The target is a pyridoxamine 5'-phosphate oxidase family protein from Haloferacales: MTFELSDFPYTYTIGMTDRERDEKLSAESVGVLGLAAENTAYCVPVGYHYGDDRLIIRLLFGPQSKKRGYLDKTETAMFVVYGHEGPRDSWSIIVRGSLTRIPDSTFSIAECRSMFGPVRLFGENVDEATVELYELQPTSIVGRRT

The starting binder is an antibody Fv: VH: EVQLVQSGAEVKKPGASVKVSCKASGYIIEDFAIYWVRQAPGQGLEWIGEIDEESDQINFNEKFKSRATLTVDTSTSTAYLELSSLRSEDTAVYYCARNYRMRYWGQGTLVTVSS VL: DIQMTQSPSSLSASVGDRVTITCKASQNVDDDVAWFQQKPGKAPKGLIYSAYKRRSGVPSRFSGSGSGTDFTLTISSLQPEDFATYYCQQRESSLLTFGQGTKVEIK

Here is the predicted structure of the unmutated complex.
């Protein structure tokens, strides 16, 4: 059996403008961060903030976080934000680039609280977890929508 | 690091055309719109137009629409502004900038139009 | 098209002074206004976006305010490196427009 494209319902997408992409990034607060080490991918949902053409990602680290090992070895990270509100109402933004740690003194606690939603925990002890901020410097960004 | 590097100064006669280049590095050029702005000597900033490869949009300040052409060559990561039917009042420094927020600017290209 | 009118066209001030530059839009632009600084021979540098949001790396002495049609850039304590020309820009429509500029000179 060979599938033909015309055997399936389909809808074309178009490229977002810079403004449309900025609006979607600014309106959302969670995306998927992709990291890689030794030809192995690691993906995790993360809170983020977008403003002033900067993409700032909040990472949670427990005492023995796998995430840190992947983060240290990743040269090019991937970040995905998407929406699906119906069969003909969807969009995606895919960012690739490098991660740079933001020094802890860069933002006040009040600023950080205004930038991000609640921290998502899998079961970590709140007292043993640490939060670090990273900027994703894009080398590629592609936005598409229906 | 994101950089926009423009071609060198040009001297043109009235009625000629000029083509200014803007080479992007540190990102994929078609992923962001390129804006063109000029500044005549002693004058303010004037928006010329924008080209966005991703969305297939090209927009112009009406003043320039009949004489300006914006293109992007993705194989060389270079944007171009071509301005035809030059007049002395087109003497200016021409800038490219990345996207509508204009965080990154080229260094400027002086175009002098004199008879 | 939307016209952006700055005032004053130039001003002189001393180090430490509070400097205020205004920009008036010919129609409502919400808060889609940016402010730029330009020094002689250099490309413009963004200071403020969305009328009041300071860009990263911009000193806290720079602030913006306003919405609708009337906008203000304030330098709370003028420094020697602030000698420059300042431009407002509207981004509300599909066409960008700049104000005519305000030259700030140090006495």
């Amino acid at each position: 059996m060979t599938f033909e494209l015309s055997d399936f319902p389909y809808t074309y997408t178009i490229g977002m403008t810079d403004r449309e992409r900025d609006e979607k990034l600014s309106a959302e607060s969670v995306g998927v961060l992709g990291l890689a080490a030794e030809n192995t991918a690691y993906c995790v949902p993360v809170g983020y903030h977008y403003g002033d053409d900067r993409l700032i990602i909040r990472l949670l680290f427990g005492p023995q976080s796998k995430k840190r090992g992947y983060l240290d070895k990743t040269e090019t990270a991937m970040f995905v934000v998407y929406g699906h509100e119906g069969p003909r109402d969807s969009w995606s933004i895919i960012v690739r680039g490098s991660l740079t740690r933001i020094p802890d003194s860069t933002f006040s606690i009040a600023e950080c609280r205004s930038m991000f939603g609640p921290v998502r925990l899998f079961g970590e002890n709140v007292d043993e977890a640490t939060v670090e901020l990273y900027e994703l410097q894009p080398t590629s960004i592609v936005g598409r929508r229906t | 690091e994101v950089q926009l590097v423009q071609s060198g100064a040009e001297v043109k006669k009235p009625g000629a055309s000029v083509k200014v280049s803007c080479k992007a590095s540190g990102y994929i050029i078609e992923d962001f719109a390129i804006y063109w702005v000029r500044q005549a000597p002693g004058q303010g900033l004037e928006w010329i137009g924008e080209i966005d490869e991703e969305s297939d949009q090209i927009n112009f300040n009406e003043k320039f629409k009949s004489r300006a052409t914006l293109t992007v060559d993705t194989s060389t990561s270079t944007a171009y502004l071509e301005l035809s039917s030059l007049r002395s009042e087109d003497t200016a420094v021409y800038y490219c900038a990345r996207n509508y927020r204009m965080r990154y600017w080229g260094q400027g290209t002086l175009v002098t139009v004199s008879s | 098209d939307i016209q952006m009118t700055q005032s004053p066209s130039s001003l002189s001030a001393s180090v430490g002074d509070r400097v205020t530059i205004t920009c008036k839009a010919s129609q409502n632009v919400d808060d889609d206004v940016a402010w730029f600084q330009q020094k002689p021979g250099k490309a413009p540098k963004g200071l403020i976006y969305s009328a009041y949001k300071r860009r990263s790396g911009v000193p806290s002495r720079f602030s913006g305010s306003g919405s609708g049609t009337d906008f203000t850039l304030t330098i709370s304590s003028l420094q020697p490196e602030d000698f420059a020309t300042y431009y407002c820009q509207q981004r509300e429509s599909s066409l960008l427009t700049f104000g005519q500029g305000t030259k700030v000179e140090i006495k």

Numbering runs sequentially along each chain, and binder residues are marked heavy or light. All structures and outcomes here are computed predictions, which real binding may not follow.

The site has three parts. A target loop and helix, G15 to D22, meet the heavy CDRs and CDR-L3. A target strand, P138 to G143, lies beside CDR-H1. An acidic target turn, D52 and D53, faces arginines from CDR-H3 and CDR-L2, with target R54 alongside.

Round 1 makes heavy F32→Y in CDR-H1 and heavy E54→Q in CDR-H2. The phenylalanine rests on target I141, while the glutamate only grazes the loop and strand. The pair is predicted to strengthen binding, and this design becomes the incumbent, the one to beat. Heavy Y32 keeps the same contact, and heavy Q54 hydrogen-bonds to target R21 and the backbone of I141 and G143. An amide can donate hydrogen bonds where a carboxylate cannot, which may explain the gain, though neither change is tested alone.

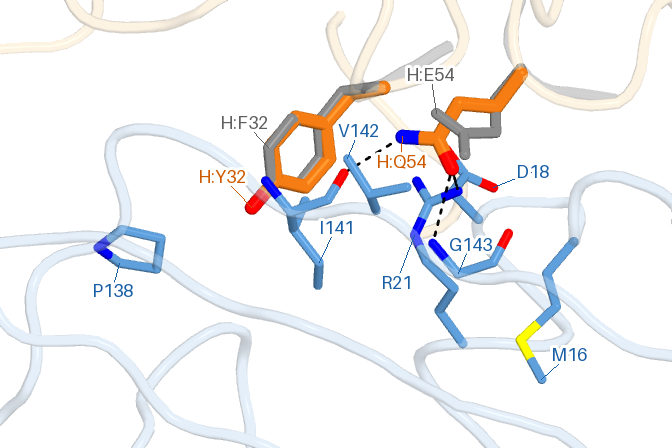
Heavy E54→Q and F32→Y near target R21, I141 and G143, with old side chains gray, new ones orange and target residues blue. In every panel, a dashed line is a polar contact in that particular model; the description keeps to bonds found in a majority of the models.

Round 2 tries heavy S55→D, replacing a CDR-H2 serine that lies against target T17. The result is a far poorer predicted binder and is dropped. No reliable pose emerges, so contacts cannot explain the loss. One possibility is that another negative charge is unwelcome near target D18 and heavy D52.

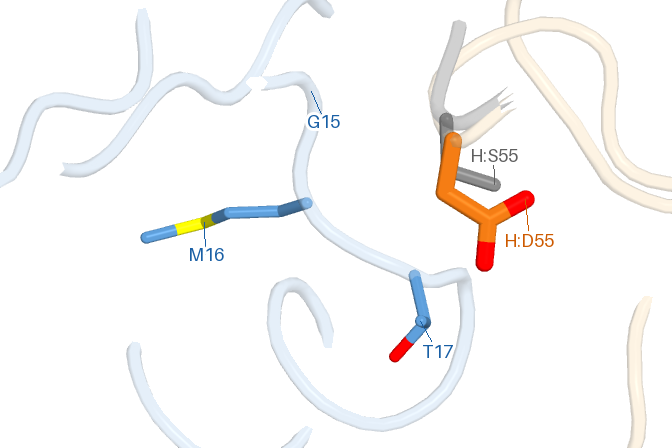
Heavy S55→D beside target G15, M16 and T17.

In round 3, heavy I28→N replaces a CDR-H1 isoleucine that leans on target S140. This is expected to enhance affinity, and it is kept. The asparagine only brushes target T139, so the contacts offer little explanation. A polar side chain may simply suit this threonine and serine surface better.

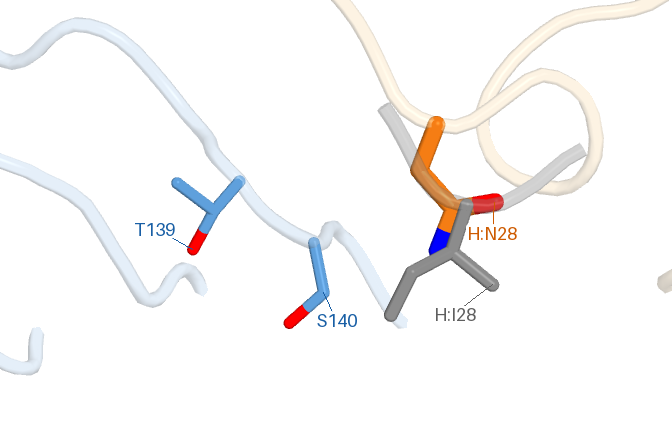
Heavy I28→N beside target T139 and S140.

Round 4 makes heavy D52→E in CDR-H2, where the aspartate touches target T17 and hydrogen-bonds to the backbone of D18. Predicted binding is about the same, so the incumbent stays. The glutamate keeps those contacts and reaches target R21 for a salt bridge, but also approaches the charge of D18. Attraction and repulsion may cancel.

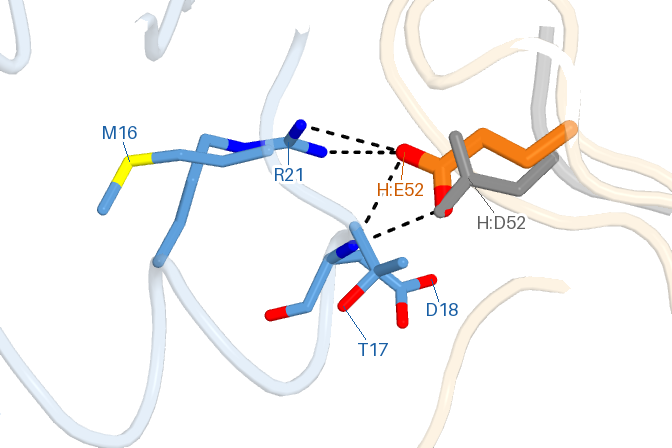
Heavy D52→E with target T17, D18 and R21.

Round 5 combines heavy D31→N, heavy K in place of R in CDR-H3 (R101→K) and light R91→H. The CDR-H1 aspartate sits on target S140 and I141, the heavy arginine pairs with target D22, and the CDR-L3 arginine bonds through its backbone to target R19. Together they give a better predicted binder, and all three carry forward. Heavy N31 and light H91 preserve the old contacts, while heavy K101 bridges both target D22 and D53. Heavy D52 also gains a salt bridge to target R21. A lysine linking two acidic patches is a plausible reason, but the credit cannot be divided.

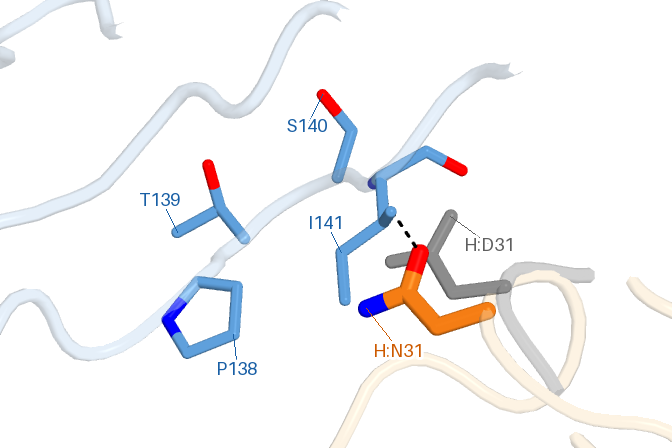
Heavy D31→N against target P138 to I141.

Round 6 tests heavy E30→A, at a CDR-H1 glutamate that scarcely reaches target R21. Expected affinity hardly moves, and the change is set aside. The alanine has no lasting contact, suggesting that this side chain contributes little.

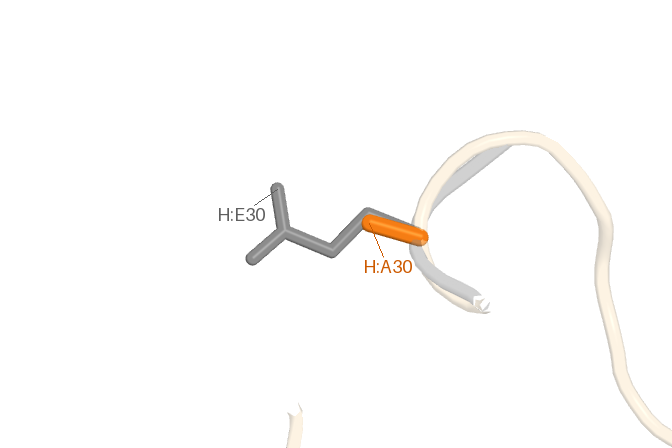
Heavy E30→A, with no target residue close enough to draw.

Round 7 brings heavy A33→R, S55→I and R98→Q, one in each heavy CDR. The alanine touches target D18, the serine touches T17, and the arginine forms a salt bridge with D53. Predicted binding stays level, and the incumbent holds. Heavy I55 spreads over target G15 to T17, heavy R33 only skims T17 and D18, and heavy Q98 loses the bridge. Added packing may offset the lost charge pair.

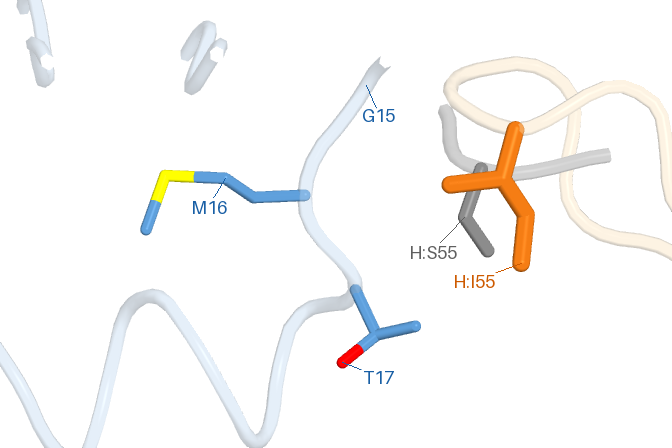
Heavy S55→I alongside target G15, M16 and T17.

Round 8 pairs heavy R98→K with light S56→K in CDR-L2. The arginine bridges to target D53, and the serine hydrogen-bonds to target D52 through both backbone and side chain. These changes are expected to reduce affinity and are discarded. Heavy K98 hardly reaches target D53, while light K56 loses the side-chain bond and sits near the positive target R54. Either could account for the loss: even beside an acidic turn, a positive charge seems to need the right reach and neighbours.

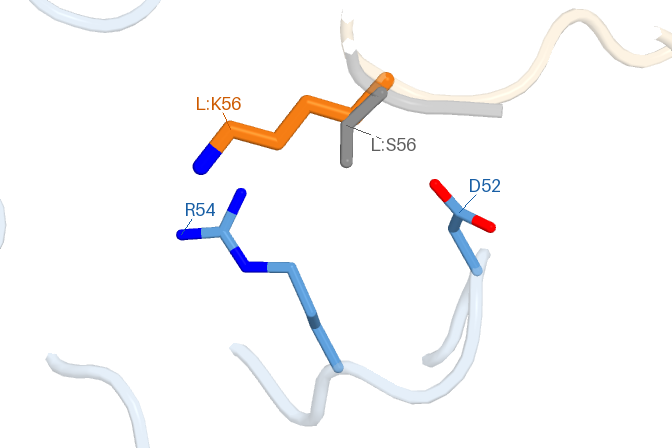
Light S56→K near target D52 and R54.

Round 9 makes light V33→L, at a CDR-L1 position with no stable target contact. Modelled affinity is essentially unchanged, so valine stays. Leucine does not engage the target either, which probably explains the indifference.

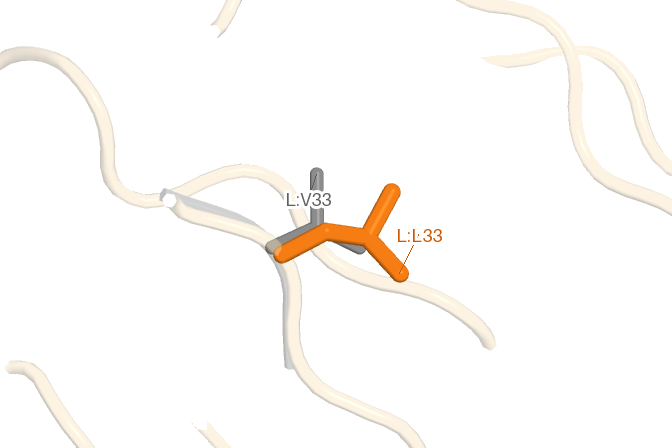
Light V33→L, with no target residue within drawing range.

Next door, round 10 tries light D32→E, where the aspartate grazes target R19. It is neither a better nor a poorer predicted binder, and is not adopted. The longer acid approaches target E23, and heavy K101 loses its bridge to target D53. Both look unfavourable, yet neither appears to cost much here.

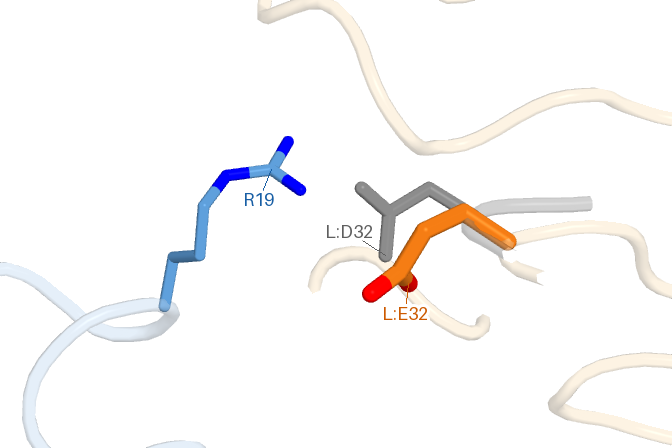
Light D32→E near target R19.

In round 11, heavy Q54→G removes the side chain that bonds to target R21 and the backbone of I141 and G143. This is predicted to weaken binding, and glutamine remains. Glycine makes no steady contact, and heavy D52 loses its hold on target T17 and R21. This lone change suggests that the glutamine anchors CDR-H2, although glycine's flexibility may add to the loss.

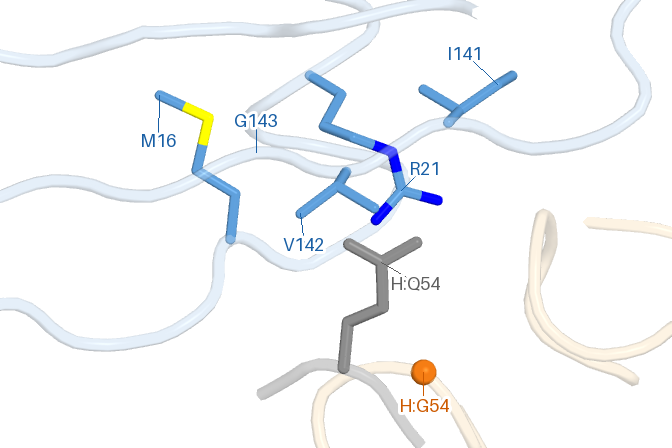
Heavy Q54→G with target R21 and I141 to G143.

Round 12 makes heavy E30→P, Y100→N and K101→P. The glutamate brushes target R21, the CDR-H3 tyrosine covers R19 and D22 and hydrogen-bonds to D18 and D22, and the lysine bridges D22 and D53. The set is expected to reduce affinity sharply and is rejected. Heavy P30 remains peripheral, heavy N100 touches only target R19, and heavy P101 loses both salt bridges. The loosened grip on the helix is the likely cause, though the prolines could also distort their loops.

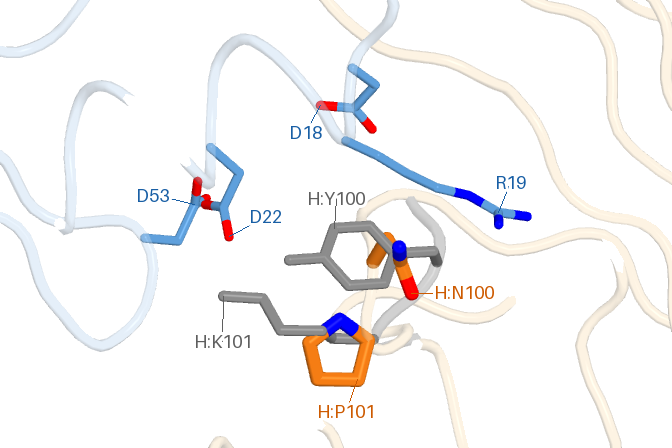
Heavy Y100→N and K101→P with target D18, R19, D22 and D53.

Round 13 revisits heavy D52→E, now with heavy S55→T. Both old residues touch target T17, and the aspartate also bonds to target D18 and R21. Predicted binding is much as before, leaving the incumbent in place. Heavy E52 keeps those partners, and heavy T55 shifts onto target G15. These conservative changes seem to rearrange contacts without adding much.

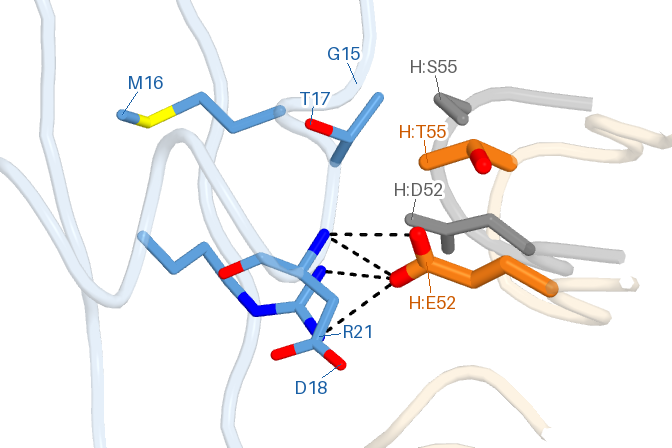
Heavy D52→E and S55→T beside target G15 to D18 and R21.

Round 14 joins heavy E53→P in CDR-H2 with heavy Y100→W. The glutamate has no steady partner, while the tyrosine lies on the target helix at R19 and D22. The pair is predicted to strengthen binding and gives the new incumbent. Heavy W100 lies across target D18, R19 and D22 without the tyrosine's hydrogen bonds, and heavy Y32 now touches target D18 and D53. The broader ring may cover the helix better. Heavy P53 stays clear of the target, but could help by stiffening its loop or removing a negative charge.

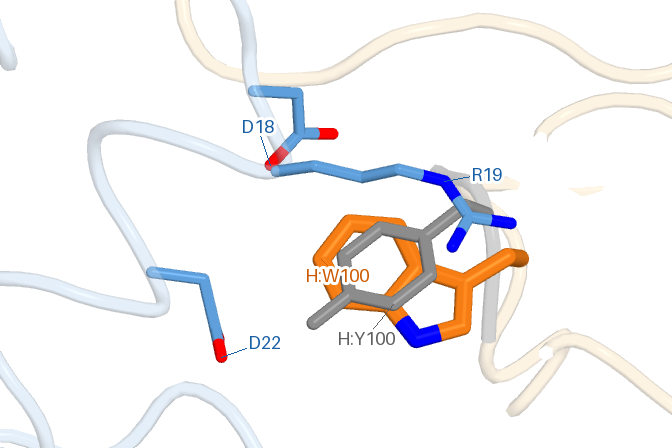
Heavy Y100→W against target D18, R19 and D22.

Round 15 combines heavy Q54→G, heavy S55→D and light S94→D. The glutamine holds target R21 and the strand backbone, the heavy serine rests on T17, and the CDR-L3 serine grazes R19. This is a much poorer predicted binder, so the incumbent stands. Heavy G54 loses its contacts, and the new aspartates only skim target T17 and R19. Both heavy changes were unfavourable alone, so they probably suffice to explain the result.

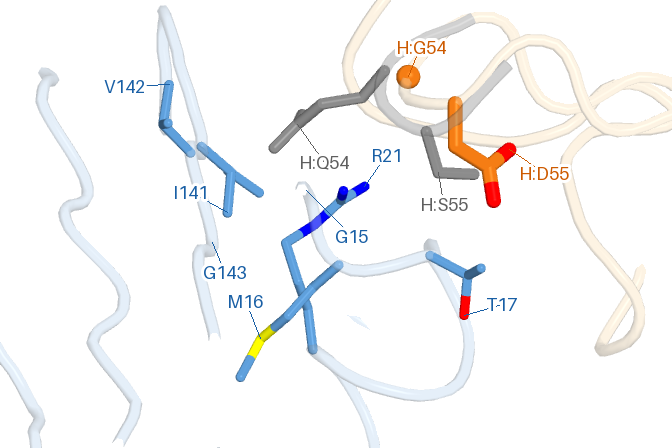
Heavy Q54→G and S55→D near target T17, R21 and I141 to G143.

The best design is therefore that of round 14, a far better predicted binder than the start. It carries heavy I28→N, D31→N, F32→Y, E53→P, E54→Q, Y100→W and R101→K, plus light R91→H.

Its sequence is: VH: EVQLVQSGAEVKKPGASVKVSCKASGYNIENYAIYWVRQAPGQGLEWIGEIDPQSDQINFNEKFKSRATLTVDTSTSTAYLELSSLRSEDTAVYYCARNWKMRYWGQGTLVTVSS VL: DIQMTQSPSSLSASVGDRVTITCKASQNVDDDVAWFQQKPGKAPKGLIYSAYKRRSGVPSRFSGSGSGTDFTLTISSLQPEDFATYYCQQHESSLLTFGQGTKVEIK

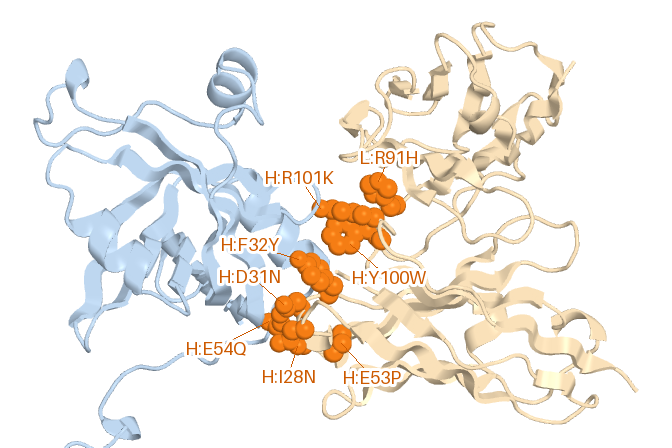
The whole final complex, with the target pale blue, the binder pale orange and side chains that differ from the start as orange spheres.

Along the target strand, the predictions favor neutral amides that hydrogen-bond to its backbone, at heavy 28, 31 and especially 54. On the helix they favor a large aromatic at heavy 100, next to a lysine at heavy 101 that reaches target D22 and D53. At the acidic turn they retain arginines at heavy 98, heavy 103 and light 55. Of these preferences, only those at heavy 28 and 54 rest on single changes.

Heavy 30, light 32 and light 33 tolerate the single changes tried, heavy 52 accepts either acid, and heavy 55 appears to accept neutral side chains. The predictions argue against aspartate at heavy 55 and glycine at heavy 54. Less certainly, they also argue against stripping the ring and charge from heavy 100 and 101, shortening heavy R98, or placing a positive side chain beside target R54.